The target is a DUF4259 domain-containing protein from Methylobacteriaceae.

Target sequence: MGAWGLGAFENDGAFESFCRVRDGKIDAIAQAFASALAQADYLEVDAGQNAVAAAEMVATAYDRPDRKLPDDIRDIIAAQAARIRDVPELIGQARASLARVLTDGSEIAELWDEVGESAEWRERVTDLDRRLNDIKGA

Starting nanobody, numbered sequentially along the chain: QVQLQESGGGLVQAGGSLRLSCVASGRTISDDVVVWFRQAPGKERKFVAAILDDFTLYAESVKGRFTISRDNAKNTVHLQMNSLKPEDTAVYYCHSLDTSGPKSYWGKGTQVTVSS

Computed backbone of the complex, before any changes:
Amino acid sequence: MGAWGLGAFENDGAFESFCRVRDGKIDAIAQAFASALAQADYLEVDAGQNAVAAAEMVATAYDRPDRKLPDDIRDIIAAQAARIRDVPELIGQARASLARVLTDGSEIAELWDEVGESAEWRERVTDLDRRLNDIKGA
Amino acid sequence: QVQLQESGGGLVQAGGSLRLSCVASGRTISDDVVVWFRQAPGKERKFVAAILDDFTLYAESVKGRFTISRDNAKNTVHLQMNSLKPEDTAVYYCHSLDTSGPKSYWGKGTQVTVSS
Repeated sequence: MGAWGLGAFENDGAFESFCRVRDGKIDAIAQAFASALAQADYLEVDAGQNAVAAAEMVATAYDRPDRKLPDDIRDIIAAQAARIRDVPELIGQARASLARVLTDGSEIAELWDEVGESAEWRERVTDLDRRLNDIKGA
Repeated sequence: QVQLQESGGGLVQAGGSLRLSCVASGRTISDDVVVWFRQAPGKERKFVAAILDDFTLYAESVKGRFTISRDNAKNTVHLQMNSLKPEDTAVYYCHSLDTSGPKSYWGKGTQVTVSS
């Protein structure tokens, strides 16, 4: 699946959206969410990985990063954070996309199940959803 | 035992309006992500609109014409479709995602036909 860890950026799928955001193209975030939600019957692994990475970028832009997020990735997202926060609709889009990633017909979920780490991966995605949900509770 | 039932489809002239409903039984969908998709003959299903809590999202092709809403007391999600075009002709499906995963549920669809 092109992944070397459970983290949102520890995979090949995260590279596309992260690099575009690094370059100031924050519409890549909404595009990742739209792509995941559009794949009704079967969500392919690259789109799933991209959606999870985009959601983590939204959470990080609101100062709620994964505790293990590398400092260089955090700093790159921080440089774009104000632009990301200017699109508050991204929070709901991220949460909807994570729900899609976790449900039936998600290749990323199937692949983690095959290697016996589905529970750990789902816990990390669920934690990301909680961090996004808490933005409105702050 | 979970079922989603779409209704409100039919034949309408271009420029007209329809209101679709998706009623759930067997589970409460107030916390679900609910998505409307549509499928024209010979085409893949296309995203139309989604709702999670008060958040809504629309496909660009329907923005300003369609409105998604929910009535949690009736366990129902609606799609108000205004200014209908022949290109909106499709079977419309509601899809409910359990936010805790892994389950999702599809309705059986309701036909919308927009004549020129």

All structures and binding effects described here are computed, and none has been measured.

The first trial, S104G in the binder's CDR3, seems in the prediction to hurt binding severely. The serine lies at the edge of the target's loop residues T103 and D104, making only slight contact, and with glycine the nanobody can no longer be placed reliably on the target. So faint a contact hardly explains the loss. Glycine allows the backbone more freedom, which may unsettle this part of CDR3. The starting design remains the running best.

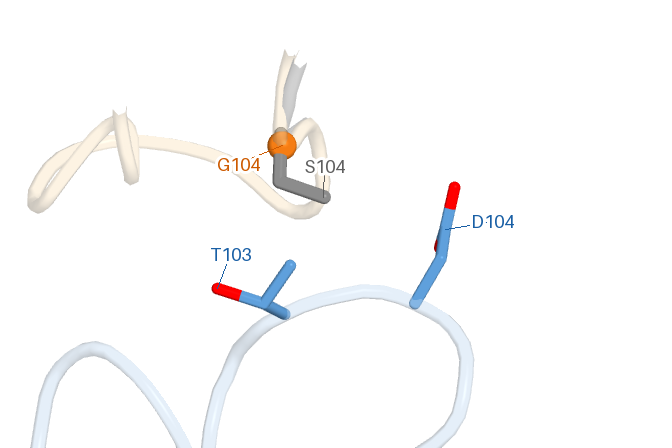
S104G beside target T103 and D104, with the old side chain in gray, the new one in orange and the target's residues in blue. Only one of the repeated predictions is pictured each time, with dashes for its possible hydrogen bonds; the discussion ignores those that don't recur across predictions.

When it comes to F55V, in CDR2, predicted binding gets much worse. The phenylalanine ring rests against E89, G92 and Q93 on a target helix, whereas the valine variant yields no trustworthy arrangement of the complex. Glycine has no side chain, so G92 leaves an open patch of helix that a flat ring can cover. Valine is probably too short to do the same.

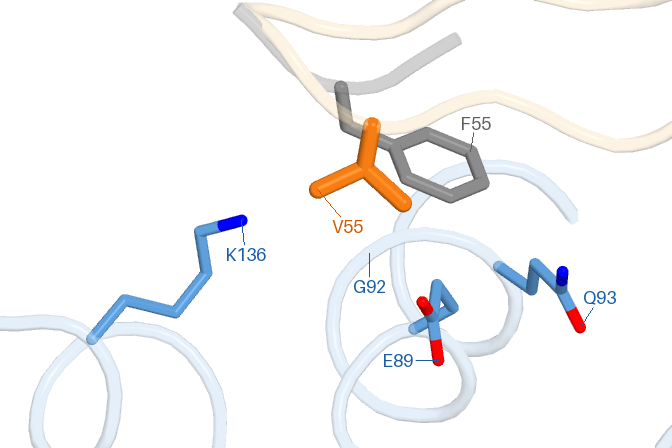
F55V with target E89, G92, Q93 and K136.

Following L52Q, also in CDR2, the target is expected to be bound far less well than by the running best. The leucine lies against target R95, while the glutamine only grazes G92 and A96. Binder F55 picks up target A96 and binder L57 picks up target A34, but the salt bridge from binder D53 to R95 disappears. Leucine plausibly suits the hydrocarbon stretch of the arginine side chain better than a polar amide does.

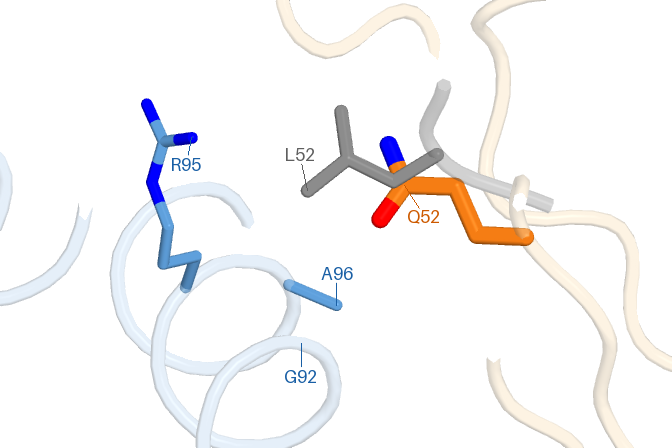
L52Q with target G92, R95 and A96.

The CDR3 swap K103N appears to weaken modelled binding. Lysine and asparagine both just brush target T103 and D104, so the contacts offer no explanation. One possibility is that the lysine's positive charge is useful near the acidic D104, even without a salt bridge.

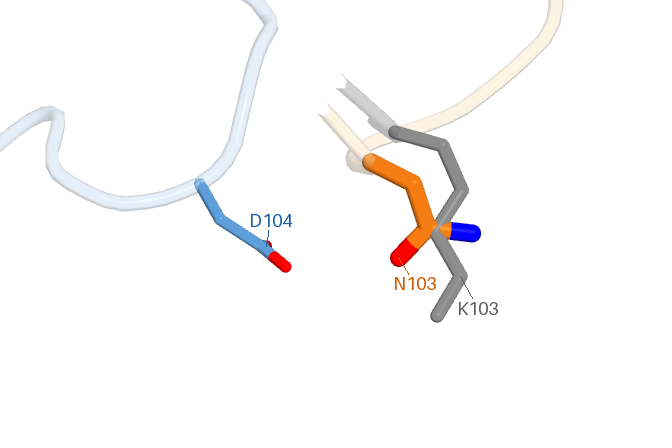
K103N near target D104.

As for the neighboring swap P102V, computed binding falls sharply. The binder's proline forms a backbone-to-backbone hydrogen bond with target D104, and with valine the complex has no dependable pose. Because that bond uses no side-chain atoms, the difficulty may lie in loop shape. Valine branches close to the backbone and could disfavor the conformation that presents the bond.

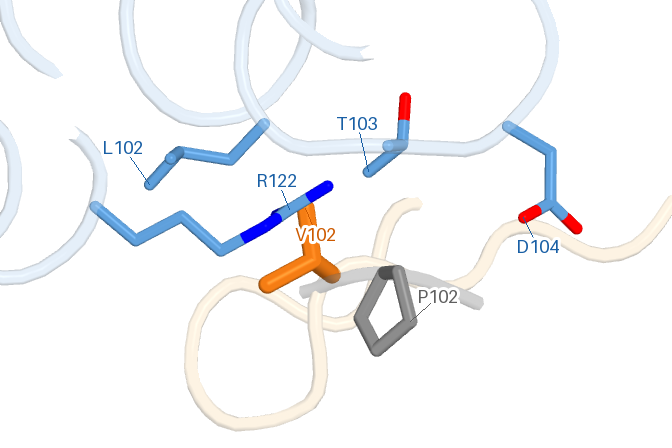
P102V, laid onto the earlier design's pose, with target L102, T103, D104 and R122.

After T99M, in CDR3, the target is predicted to be held more tightly than by the running best. The threonine scarcely reaches target A99 and L102, whereas the methionine settles against A99 and D129. Elsewhere, binder V33 gains contact with target A99, and binder F37 loses target A38. A long, flexible, largely nonpolar side chain seems to fill space on this helical surface that threonine leaves empty. T99M is carried forward.

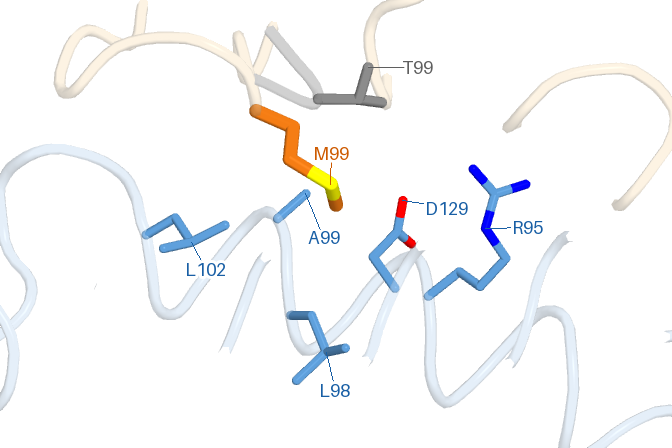
T99M with target R95, L98, A99, L102 and D129.

S104G, now made in the design carrying M99, again looks very damaging to predicted binding. Here the binder's serine has hydrogen bonds to target D104, through the backbone as well as the side chain, and the glycine retains only a glancing contact with T103 and D104. A hydroxyl is a good partner for an aspartate, but the swap also fares badly in the starting design, where these bonds are absent. The serine therefore probably supports the local backbone shape too.

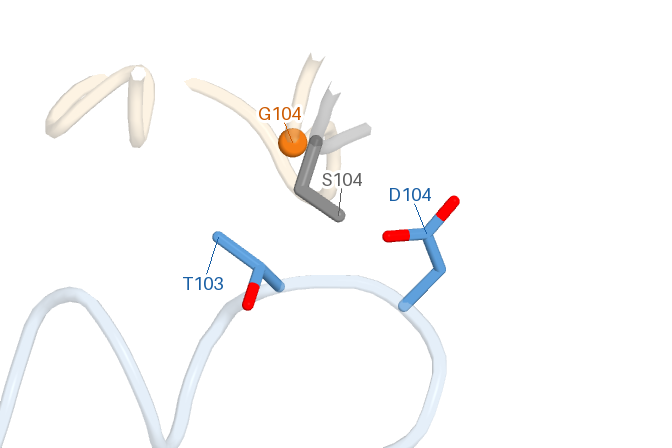
S104G in the M99 design, with target T103 and D104.

In the case of L97S, in CDR3, modelled binding becomes far poorer. The leucine nestles against target A99, R100 and T103, where a helix gives way to a loop, and the serine variant cannot be positioned with any certainty. A small polar side chain presumably fails to cover the alanine and the nonpolar parts of the arginine and threonine.

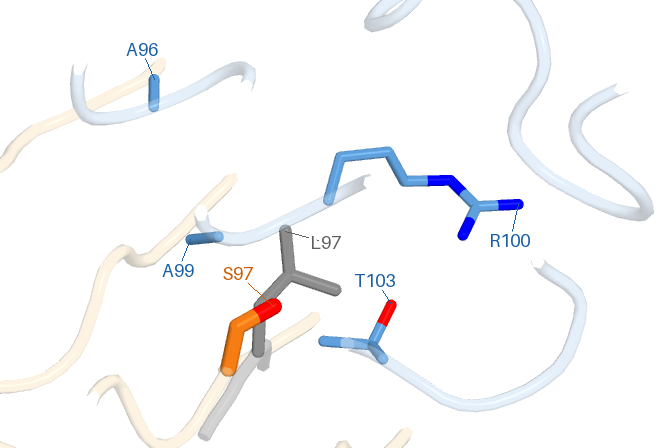
L97S with target A96, A99, R100 and T103.

With M99Y, the binder is expected to hold the target less well than the running best does. The tyrosine keeps the methionine's packing against target A99 and D129 and adds hydrogen bonds to D129 and the backbone of R95. The richer contacts do not account for the decline. A rigid ring may fit less comfortably than methionine, and hydrogen bonds can bring little net gain when their partners must first shed water. The binder keeps M99.

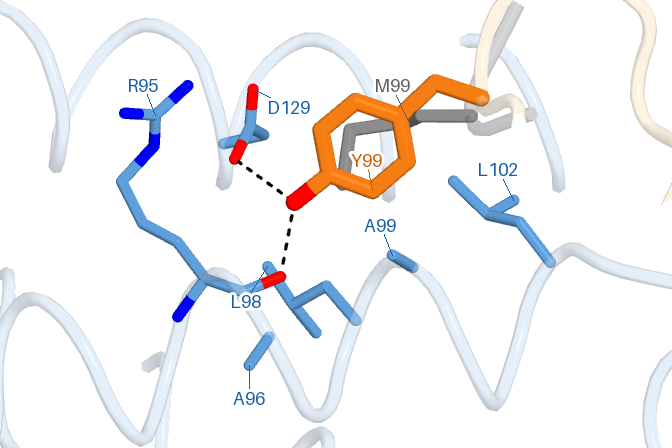
M99Y with target R95, A96, L98, A99, L102 and D129.

The CDR1 swap V33L seems, by computation, to do great harm to binding. The valine sits against target A96 and A99, and leucine leaves the binding pose unresolved. Both side chains are hydrophobic, which points to size or shape as the cause. Alanines let the binder approach the helix closely, and a longer side chain may have no room.

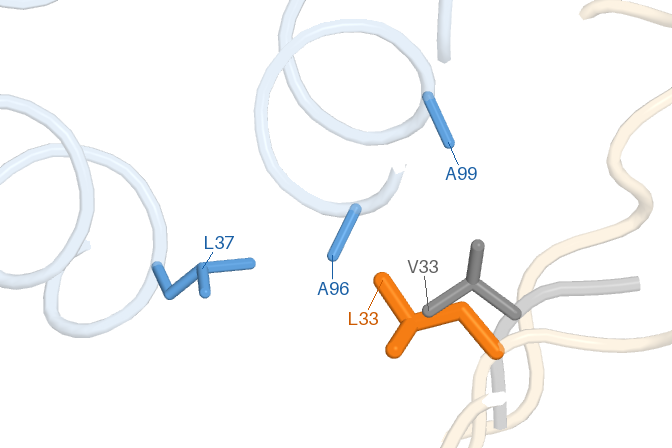
V33L with target L37, A96 and A99.

Turning to L52I, predicted binding gets worse. Isoleucine lies against target R95 just as leucine does, so the contacts do not separate the two. Their size and hydrophobicity are alike, suggesting that the site is sensitive to where the side chain branches.

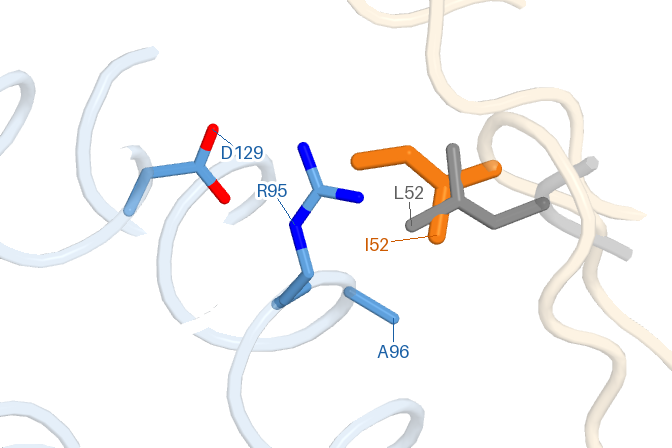
L52I with target R95, A96 and D129.

Following D98Y, in CDR3, the target is expected to be bound better than by the running best. Neither residue does much at the interface: the aspartate skims target T103, and the tyrosine skims A99 and T103. Binder M99 gains contact with target R95, while binder V33 loses target A99 and binder S104 loses a hydrogen bond to target D104. These shifts give no clear reason for the gain. Removing a negative charge may help against an acidic target, or the tyrosine may steady CDR3. D98Y joins T99M in the running best.

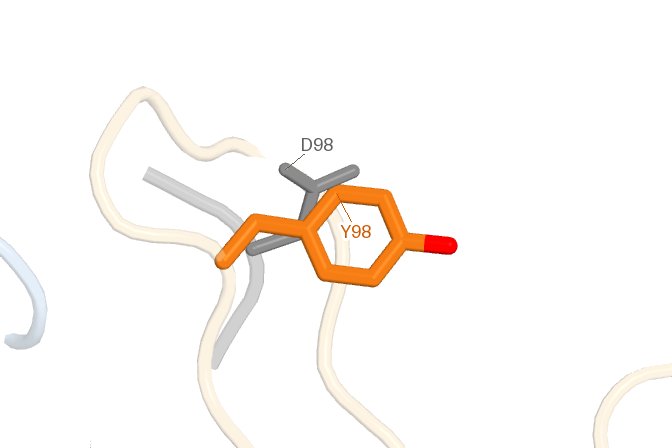
D98Y, with no target residue close enough to be drawn.

The swap P102G appears to strengthen modelled binding. Glycine preserves the proline's backbone hydrogen bond with target D104. Binder V33 regains target A99, and binder M99 leaves R95 to lie against target L102 and D129, while binder F47 loses a contact with target A38. Proline and glycine both suit turns that valine adopts less readily, so all three results are consistent with a position governed by backbone shape. Glycine may also let the loop settle more closely. The swap is retained.

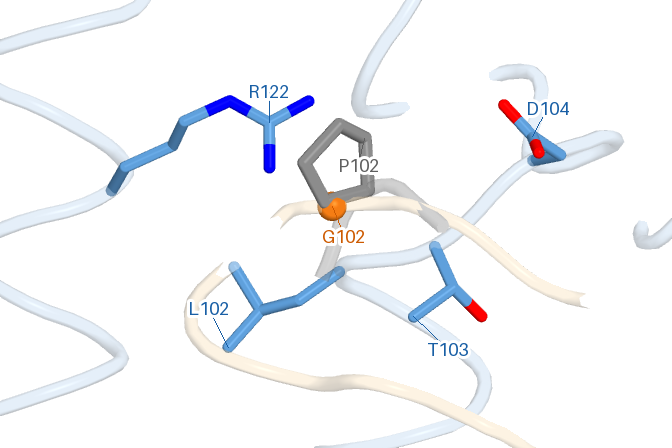
P102G with target L102, T103, D104 and R122.

When L52I is made in this updated design, computed binding again declines. The contact with target R95 persists, but binder F55 now loses target E89 and Q93. Since isoleucine also does worse in the earlier trial without that loss, the shift of F55 is unlikely to be the whole cause, and a preference for leucine's shape remains the simplest reading.

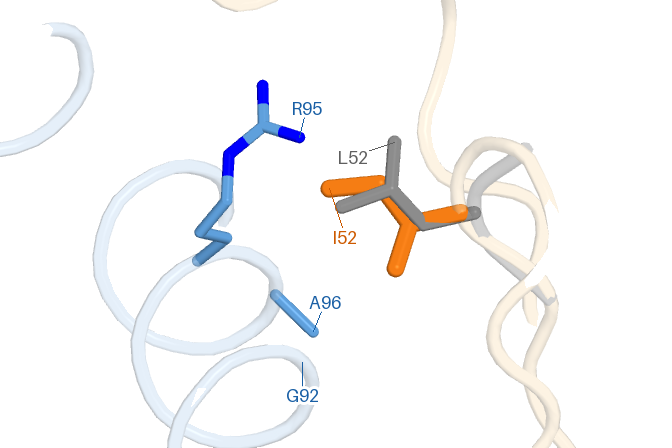
L52I in the updated design, with target G92, R95 and A96.

After L52E, the target is predicted to be bound much more weakly than by the running best. The glutamate keeps the leucine's packing against target R95 and adds a salt bridge to it, but also brings its negative charge close to target D129. Binder F55 loses target E89 and Q93, although binder S104 gains a hydrogen bond to target D104. Repulsion may offset the new bridge. Neutral glutamine also does very poorly here, however, so the shared problem is probably a polar group in a place that favors leucine.

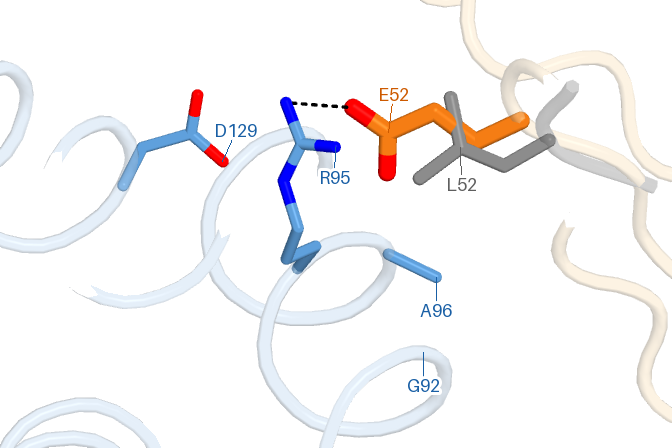
L52E with target G92, R95, A96 and D129.

The CDR2 swap L57V seems to reduce predicted binding. Valine, like leucine, contacts target Q93, but binder F55 trades target E89 and Q93 for I91. Binder L97 also gains target T103, and binder S104 gains a hydrogen bond to target D104, evidently without making up the difference. The longer leucine may help keep the F55 ring seated along the helix.

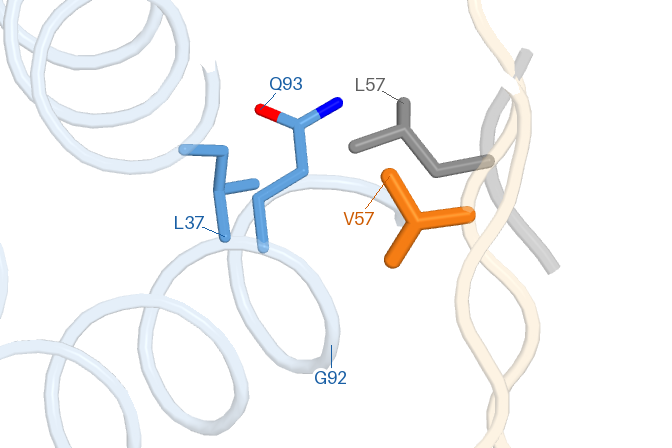
L57V with target L37, G92 and Q93.

The best design overall carries D98Y, T99M and P102G, all in CDR3. It is predicted to bind far better than the starting nanobody, and its interface is modelled with confidence.

Final sequence: QVQLQESGGGLVQAGGSLRLSCVASGRTISDDVVVWFRQAPGKERKFVAAILDDFTLYAESVKGRFTISRDNAKNTVHLQMNSLKPEDTAVYYCHSLYMSGGKSYWGKGTQVTVSS

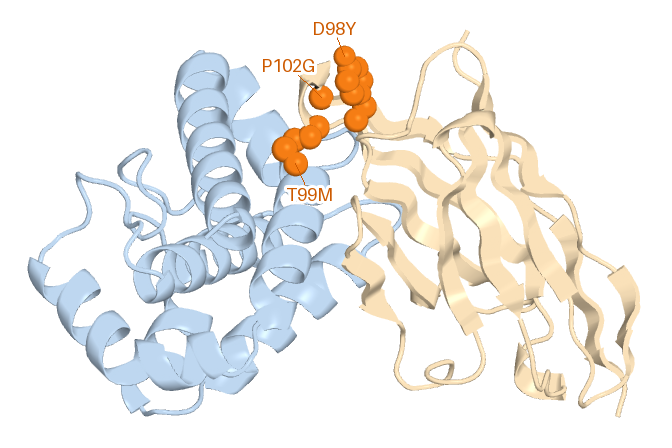
The whole final complex, with the target in pale blue, the binder in pale orange and the side chains that differ from the start as orange spheres.

Against this target, the predictions favor closely fitted nonpolar side chains along the helix running from E89 to L102. The binder is best served by an aromatic ring at 55 over target G92, leucine at 57 against Q93, leucine at 52 against R95, a compact valine at 33 against A96 and A99, and leucine at 97 against A99 and R100. At binder position 99, flexible methionine reaches target A99, L102 and D129 and is preferred to both threonine and tyrosine.

At the target's D104 loop, the predictions favor backbone hydrogen bonding, with glycine at binder position 102 and serine at 104. Lysine at 103 and tyrosine at 98 are also preferred, despite little direct contact. Binder D53 forms a salt bridge with target R95, and on the framework side R45 pairs with target D41 while F37, F47 and W106 cover target L37 and A40, though no trial tests these positions.

The predictions argue against shortening the binder's side chains at 55, 57 or 97, enlarging the one at 33, and placing valine at 102, glycine at 104, or isoleucine or a polar residue at 52. In these models, an added hydrogen bond or salt bridge is no substitute for a side chain that fits.